Substitutions in a minibinder against Neurocan core

The starting design was a 93-residue minibinder with three helices and a short strand, modelled against Neurocan core from Paramuricea clavata, possibly a single domain of that protein. All structures and binding effects described here were computed, and none was measured.

Target sequence: MCYIVGNKTSHDYLTWPEAEKKCQRIGNNGHLVSIHSQSQQNFIRSLQRRRESIPMWIGLNDLGTEANYKWTDESTYNYSNWASGQPDNYFRKEDCIHLVVGTGTWNDNNCHENKYSYICKAYNGMCIYAPLFIFKILHII

Starting binder: SKYEEYADKIIKLILEGKKDEAYDEFFKFLDELVKEYGEDVPGLDVVSEEQVVRAMFKMLLKFRPEGLEKLAKDENLDPKLKKTLEEFLKEQQ

This is the structural model for those sequences.
């Protein structure tokens, strides 16, 4: 799976719908990321650590039906990593899911009142053409 | 050098089965490269796990090729790392 990782700079933080729309645009039919295994969660947590463990939107939400969580990419909801005591659907809030600061476990929050960074899934071909800076530097040193 | 030290630590972590900690150490190495040779590392904004692993093996090949050979012979190597390492080494022939 190919990921696009949002910036740690608060100027680039988005509401959940804004982040999903951005992932669709920049990921060439992308979405906010879906997570299906502990192995995938661990790698995504490593990407979050690379961004100072800031909170980051993922594709899980219950916007269609309260407490019926779905991935925006329509993939099967077959894995979870909820933080202790989560989700807490207080008074039928629109709930969108983010990686918790510092831990990367899952928390629900209001989709429109919060702005976070994000992780997209993208068309796999985008990672094949990723910038070569790292490889260039390794040739020189 | 400090880059060889990163490579040593990464190899040790991989041999201990600590794949995620090895990735963190590799990301610290990349941050050091950015400090020294550039302001941006665009490839880190668009990544796959396979691409990270390939870049890490290229770094290990450069600074500790004997350590990379040790990884290739490790019967307990993480299956995803093993698959990618086999493919990576074929490409180097």
């Amino acid at each position: 799976m190919c990921y696009i990782v949002g910036n740690k700079t608060s100027h680039d933080y988005l509401t959940w719908p804004e982040a999903e729309k951005k992932c669709q645009r920049i990921g060439n039919n992308g979405h906010l990321v879906s997570i299906h295994s502990q192995s995938q969660q661990n790698f995504i947590r490593s990407l979050q650590r690379r961004r100072e463990s800031i909170p980051m939107w993922i594709g899980l939400n219950d916007l269609g039906t309260e407490a019926n969580y779905k991935w925006t990419d329509e993939s099967t909801y077959n894995y979870s990593n909820w933080a202790s005591g989560q989700p807490d659907n207080y008074f039928r809030k629109e709930d969108c899911i983010h990686l918790v600061v510092g831990t990367g476990t899952w928390n629900d929050n209001n989709c429109h009142e919060n702005k976070y960074s994000y992780i997209c899934k993208a068309y796999n071909g985008m990672c094949i053409y990723a910038p070569l800076f790292i490889f260039k530097i390794l040739h020189i040193i | 050098s400090k880059y060889e030290e990163y490579a040593d630590k990464i190899i040790k972590l991989i041999l201990e089965g600590k794949k995620d900690e090895a990735y963190d150490e590799f990301f610290k190495f990349l941050d050091e490269l950015v400090k020294e040779y550039g302001e941006d590392v665009p490839g880190l904004d668009v990544v796959s796990e396979e691409q990270v692993v390939r870049a890490m093996f290229k770094m290990l090949l450069k600074f500790r090729p004997e350590g990379l050979e040790k990884l290739a012979k490790d019967e307990n190597l993480d299956p995803k790392l093993k698959k990618t390492l086999e493919e990576f080494l074929k490409e180097q022939q």

The binder's second helix lay along the target helix bearing Asn42, Phe43, Ser46, Arg49 and Arg50. Binder Asp45 and Val47 paired through their backbones with the target strand at Val5 and Tyr3. The binder's second and third helices also covered a hydrophobic target stretch from Phe133 to Ile141. This design was the first baseline, and each mutant was built on and compared with the best design so far.

1. Binder serine 48, a loop residue resting against target Cys127, was changed to aspartate. The substitution was predicted to destabilize the complex greatly. No reliable binding arrangement emerged, leaving the cause unclear.

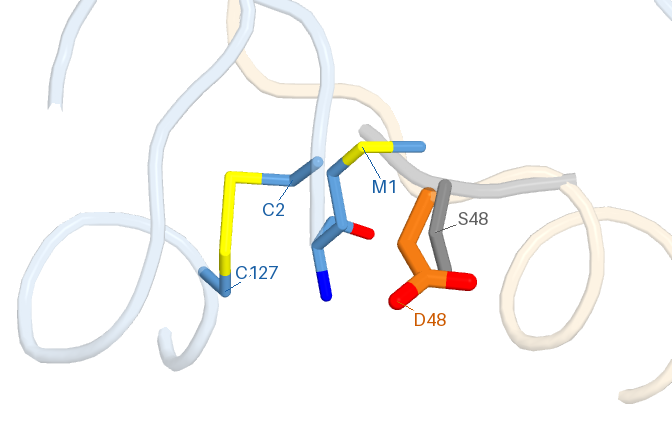
Serine 48 to aspartate near target Met1, Cys2 and Cys127, with the old side chain gray, the new one orange and target residues blue. In every panel, a dashed line is a polar contact in that particular model; a bond that most other predictions lack is treated as absent in the text.

2. Three substitutions came together: tyrosine 23 to arginine, glycine 43 to aspartate and serine 48 to aspartate. Tyr23 had touched target Phe43 and Ser48 target Cys127, while Gly43 had no steady partner. Predicted binding was stronger, and this became the baseline. Arg23 stayed against target Phe43 and added hydrogen bonds to target Ser46 and the Asn42 backbone, whereas both aspartates only grazed the target. Arginine's long stem and polar tip may suit this mixed surface, though its effect was not isolated here.

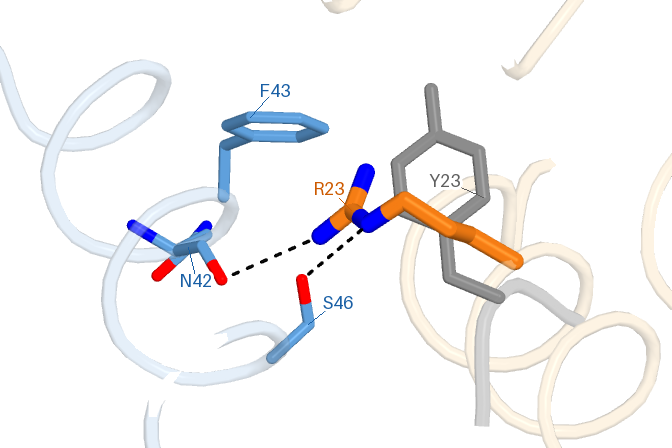
Tyrosine 23 to arginine, with target Asn42, Phe43 and Ser46.

3. In the binder strand, valine 46, which contacted target Cys2, Met126 and Ala130, was changed to lysine. Predicted affinity decreased sharply. Lys46 merely brushed those residues, and binder Ala55 lost target Phe135. A long, charged side chain probably fitted this nonpolar patch poorly.

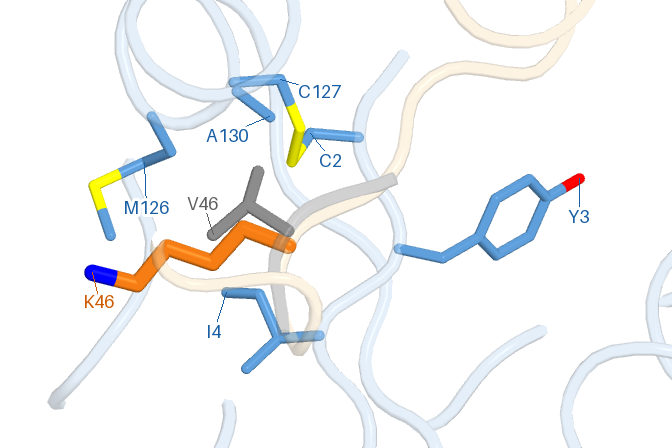
Valine 46 to lysine, with target Cys2, Met126 and Ala130.

4. This mutant changed aspartate 43 to phenylalanine and glutamate 49 to aspartate. Binder Asp43 had skimmed the target around Asn7, and Glu49 had leaned on target Phe43. The pair was predicted to be highly deleterious. The binder could not be placed with confidence, and neither substitution could be singled out.

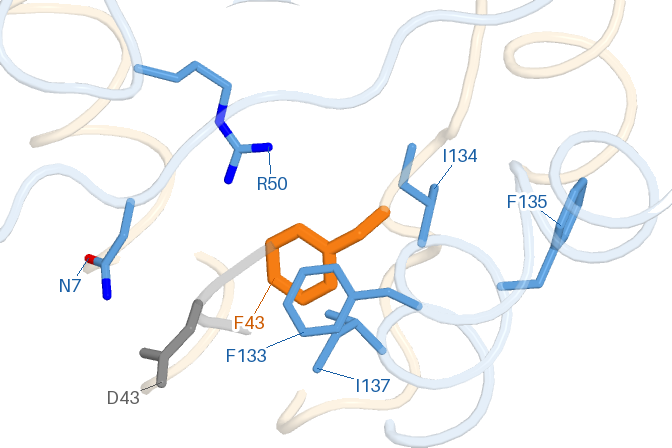
Aspartate 43 to phenylalanine, overlaid on the baseline pose near target Asn7, Arg50 and Phe133.

5. Glutamate 49, in the third helix against target Phe43, was changed to methionine. This was predicted to impair binding severely. Met49 touched both target Tyr3 and Phe43, while binder Pro42 lost target Phe133. The local contacts did not explain so large a decline.

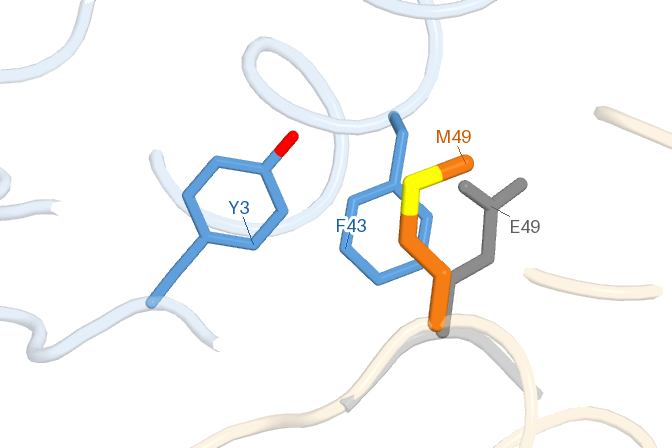
Glutamate 49 to methionine, with target Tyr3 and Phe43.

6. The substitutions were valine 41 to methionine, valine 46 to serine and valine 47 to methionine. Val41 had grazed target Arg51, Val46 had occupied the patch around target Met126, and Val47 had contacted target Phe43 and Leu47 while pairing with Tyr3. Predicted binding was far weaker. No dependable pose remained, possibly because both strand valines were gone.

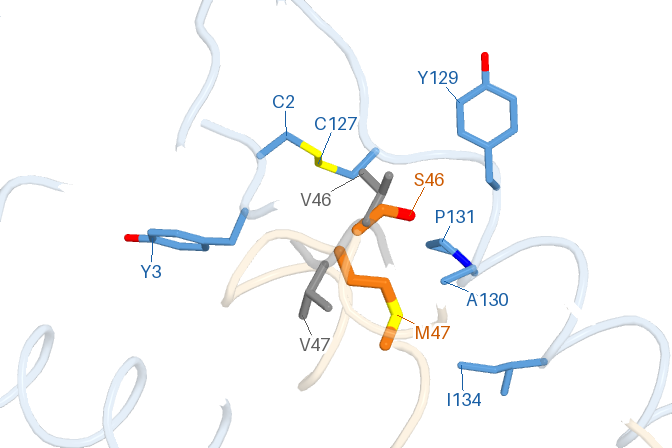
Valine 47 to methionine and valine 46 to serine, with target Cys2, Tyr3 and Ala130.

7. Phenylalanine 27, lying across target Ser46 and Arg50, was changed to leucine. Predicted affinity decreased. Leu27 met target Phe43 and Ser46, and binder Asp20 and Arg23 formed hydrogen bonds with target Ser39. Their respective hydrogen bonds to target Asn42 and Ser46 disappeared, as did the salt bridge from binder Asp24 to target Arg49. The aromatic ring may have kept the two helices in register.

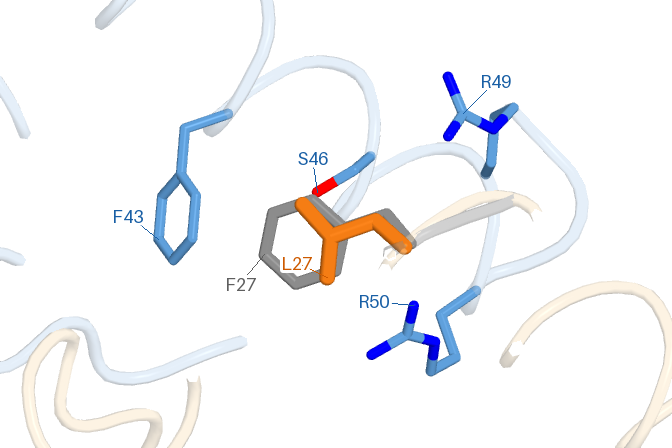
Phenylalanine 27 to leucine near target Phe43, Ser46, Arg49 and Arg50, with the old binder overlaid on the new pose.

8. Phenylalanine 27 to leucine was repeated alongside leucine 44 to glutamate, at a loop position lightly touching target Val5, Ile26 and Tyr118, among others. The combination was predicted to be about neutral and was not kept. The helix contacts shifted much as before, but Glu44 lay against target Ile4, formed a salt bridge with target Lys22 and hydrogen-bonded to target Tyr118. These additions apparently offset the cost of Leu27.

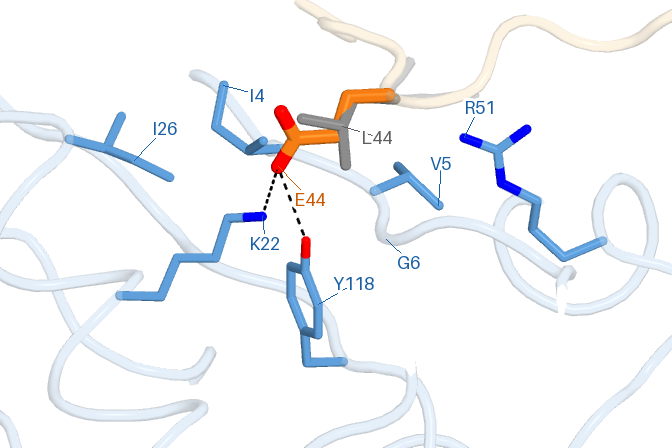
Leucine 44 to glutamate, with target Ile4, Lys22 and Tyr118.

9. Phenylalanine 26 to leucine was paired with valine 47 to isoleucine. Phe26 had brushed target Ile134, and Val47 had engaged target Tyr3, Phe43 and Leu47. The mutant was predicted to destabilize the complex. Ile47 kept those partners, but Leu26 had no steady contact, and binder Pro42 and Ala55 lost target Phe133 and Phe135. Either substitution may have disturbed the fit along the hydrophobic helix.

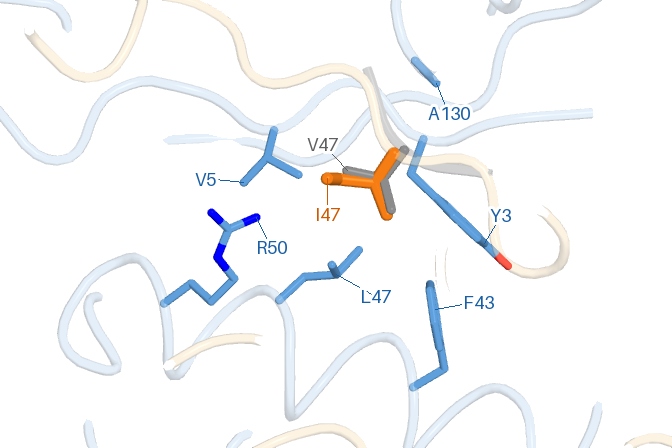
Valine 47 to isoleucine, with target Tyr3, Phe43 and Leu47.

10. Lysine 62, which lay against target Ile141 and hydrogen-bonded to its backbone, was changed to leucine. Predicted binding was weaker. Leu62 made only a glancing contact with target Leu138. Lysine's reach and amino group probably helped hold the end of the target chain.

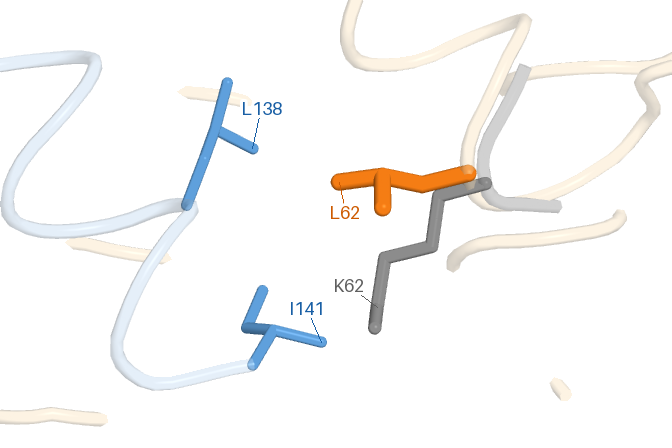
Lysine 62 to leucine, with target Leu138 and Ile141.

11. Aspartate 24 to alanine accompanied glutamate 49 to methionine. Asp24 had formed a salt bridge with target Arg49, and Glu49 had touched target Phe43. Predicted affinity decreased steeply, and the pose was uncertain. Met49 had fared very poorly alone, so the cost of Ala24 could not be judged.

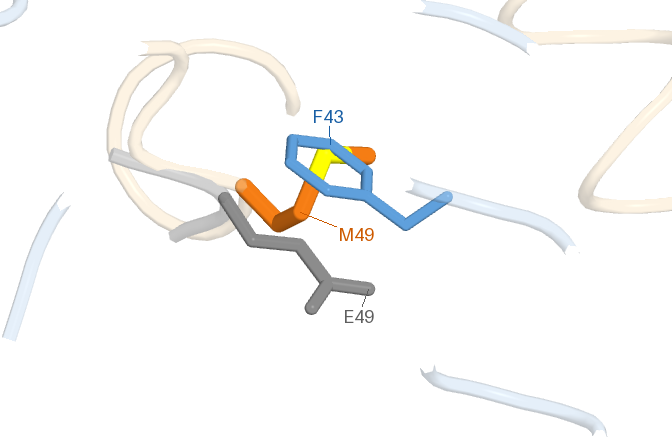
Glutamate 49 to methionine, overlaid on the baseline pose beside target Phe43.

12. This mutant changed phenylalanine 26 to arginine, glutamate 39 to isoleucine and aspartate 40 to threonine. Glu39 had rested on target Ile137, while Phe26 and Asp40 had skimmed target Ile134 and Phe133. The set was predicted to impair binding greatly. No trustworthy arrangement was found; placing arginine beside a hydrophobic surface was one possible cause.

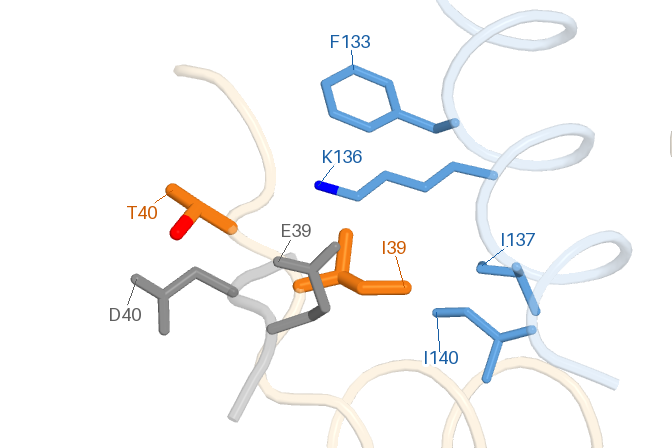
Glutamate 39 to isoleucine and aspartate 40 to threonine, with target Phe133, Lys136, Ile137 and Ile140.

13. Three side chains were lengthened: aspartate 20 to glutamate, aspartate 45 to glutamate and valine 47 to methionine. Asp20 had hydrogen-bonded to target Asn42, and the other two had paired with the target strand, Asp45 also forming a salt bridge with target Arg50. Predicted binding was much weaker, with no settled pose. Met47 was shared with mutant 6, making it a suspect, but it was never tested alone.

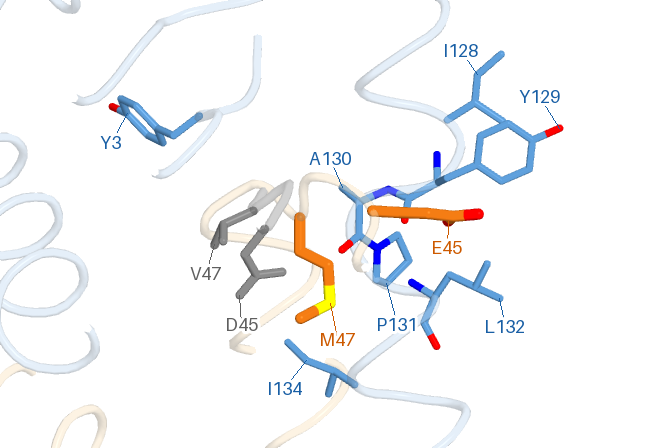
Valine 47 to methionine and aspartate 45 to glutamate, overlaid on the baseline pose near target Tyr3, Ala130 and Ile134.

14. Aspartate 48, in faint contact with target Met1, Cys2 and Ala130, was changed to phenylalanine. This was predicted to be strongly deleterious. The binder's placement became unreliable, perhaps because the loop could not accommodate a bulky ring.

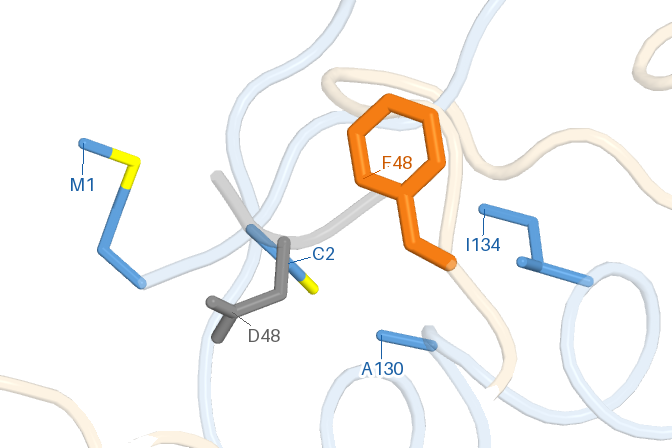
Aspartate 48 to phenylalanine, overlaid on the baseline pose near target Met1, Cys2 and Ala130.

15. Arginine 23, which engaged target Asn42, Phe43 and Ser46, was changed to glutamine. A large decrease in affinity was predicted, and no convincing pose emerged. Shorter and uncharged, glutamine probably could not span the same partners, supporting a role for Arg23 in mutant 2.

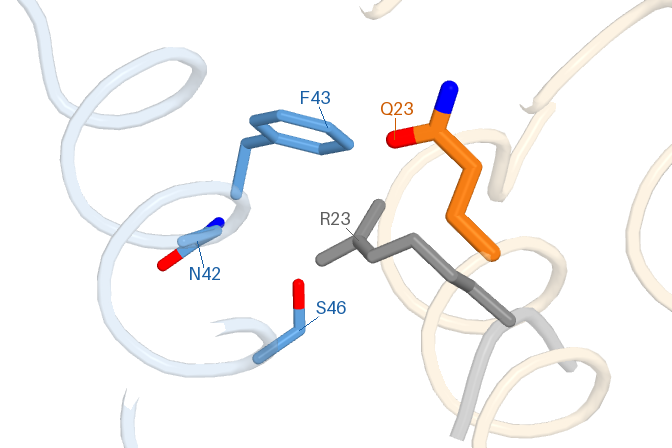
Arginine 23 to glutamine, with target Asn42, Phe43 and Ser46.

16. Phenylalanine 27 to glutamine was combined with glutamate 49 to methionine. Phe27 had covered target Ser46 and Arg50, and Glu49 had met target Phe43. Together they were predicted to destabilize the complex severely. The arrangement was unresolved, and Met49 alone could have accounted for the decline.

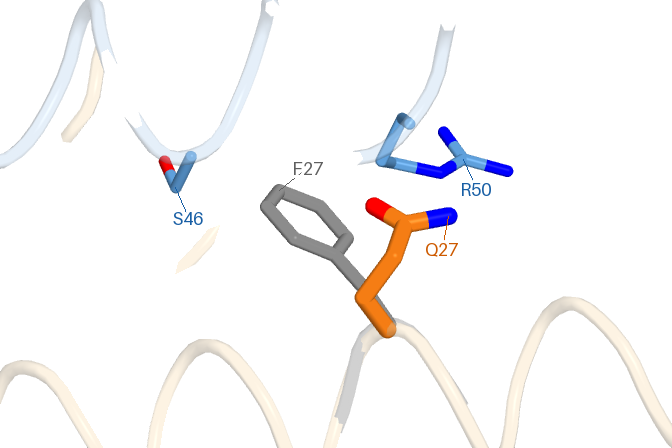
Phenylalanine 27 to glutamine, overlaid on the baseline pose beside target Ser46 and Arg50.

17. The substitutions were valine 34 to isoleucine and valine 41 to methionine. Val34 had contacted target Ile137, and Val41 had grazed target Arg51. The pair was predicted to improve binding and became the baseline. Ile34 reached target Phe133 as well as Ile137, while Met41 only brushed target Arg50, Arg51 and Phe133. Fuller hydrophobic packing was a plausible reason, though the two contributions were not separated.

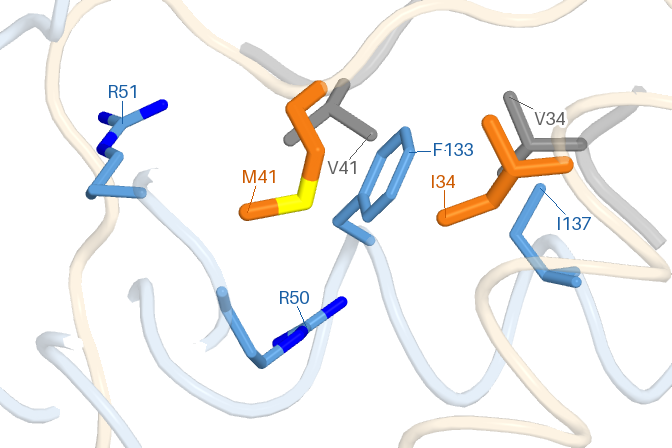
Valine 34 to isoleucine and valine 41 to methionine, with target Arg50, Arg51, Phe133 and Ile137.

18. Lysine 28, in the second helix without a steady target partner, was changed to aspartate. The substitution was predicted to be beneficial and was carried forward. Asp28 took over the salt bridge to target Arg49 from binder Asp24. Reversing the charge probably suited the target's run of three arginines.

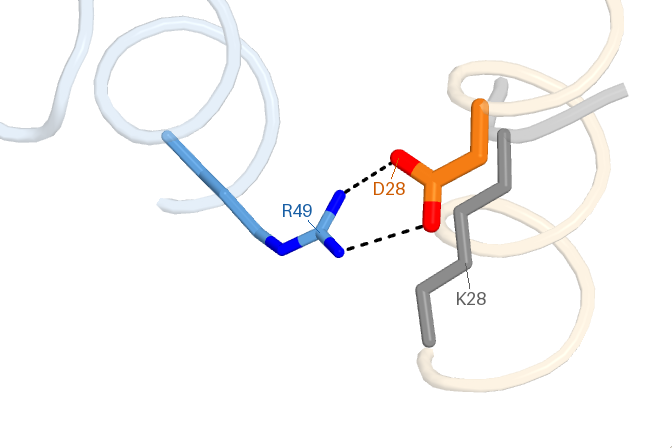
Lysine 28 to aspartate, with target Arg49.

19. Aspartate 31 to glutamine came with methionine 59 to tryptophan. Asp31 had formed a salt bridge with target Arg50, and Met59 had lightly touched target Leu138. Predicted binding was far weaker, and the binder had no well-defined position. The lost charge, the added bulk or both may have been responsible.

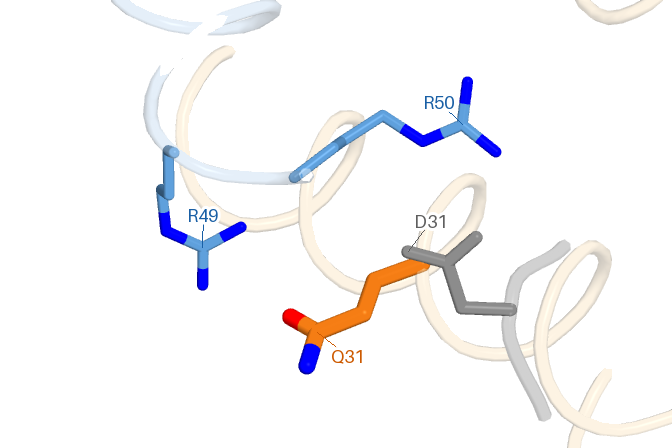
Aspartate 31 to glutamine, overlaid on the baseline pose beside target Arg49 and Arg50.

Mutant 18 was the best design, with predicted binding far stronger than at the start and a confidently modelled interface. It carried the new residues Arg23, Asp28, Ile34, Met41, Asp43 and Asp48.

Final binder: SKYEEYADKIIKLILEGKKDEARDEFFDFLDELIKEYGEDMPDLDVVDEEQVVRAMFKMLLKFRPEGLEKLAKDENLDPKLKKTLEEFLKEQQ

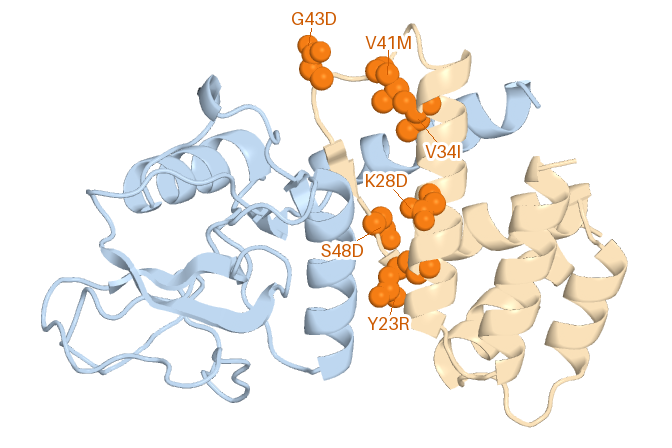
The final complex, with the target pale blue, the binder pale orange and side chains differing from the start as orange spheres.

Along the target's arginine-rich helix, the predictions favored a binder with arginine at 23 for packing and hydrogen bonding, an aromatic ring at 27, and aspartates at 20, 24, 28 and 31 facing polar and basic partners. At the target strand, they favored backbone pairing through binder positions 45 and 47, with compact valines at 46 and 47. Against the hydrophobic target helix, the favored design presented nonpolar or aromatic side chains at 26, 29, 30, 33, 34, 37, 55 and 63, with Lys62 holding the target's terminus. Many of these positions were never varied alone. The predictions argued against lysine at binder position 46, phenylalanine at 48, methionine at 49, glutamine at 23, and leucine at 27 or 62, and against introducing Asp48 without its accompanying substitutions.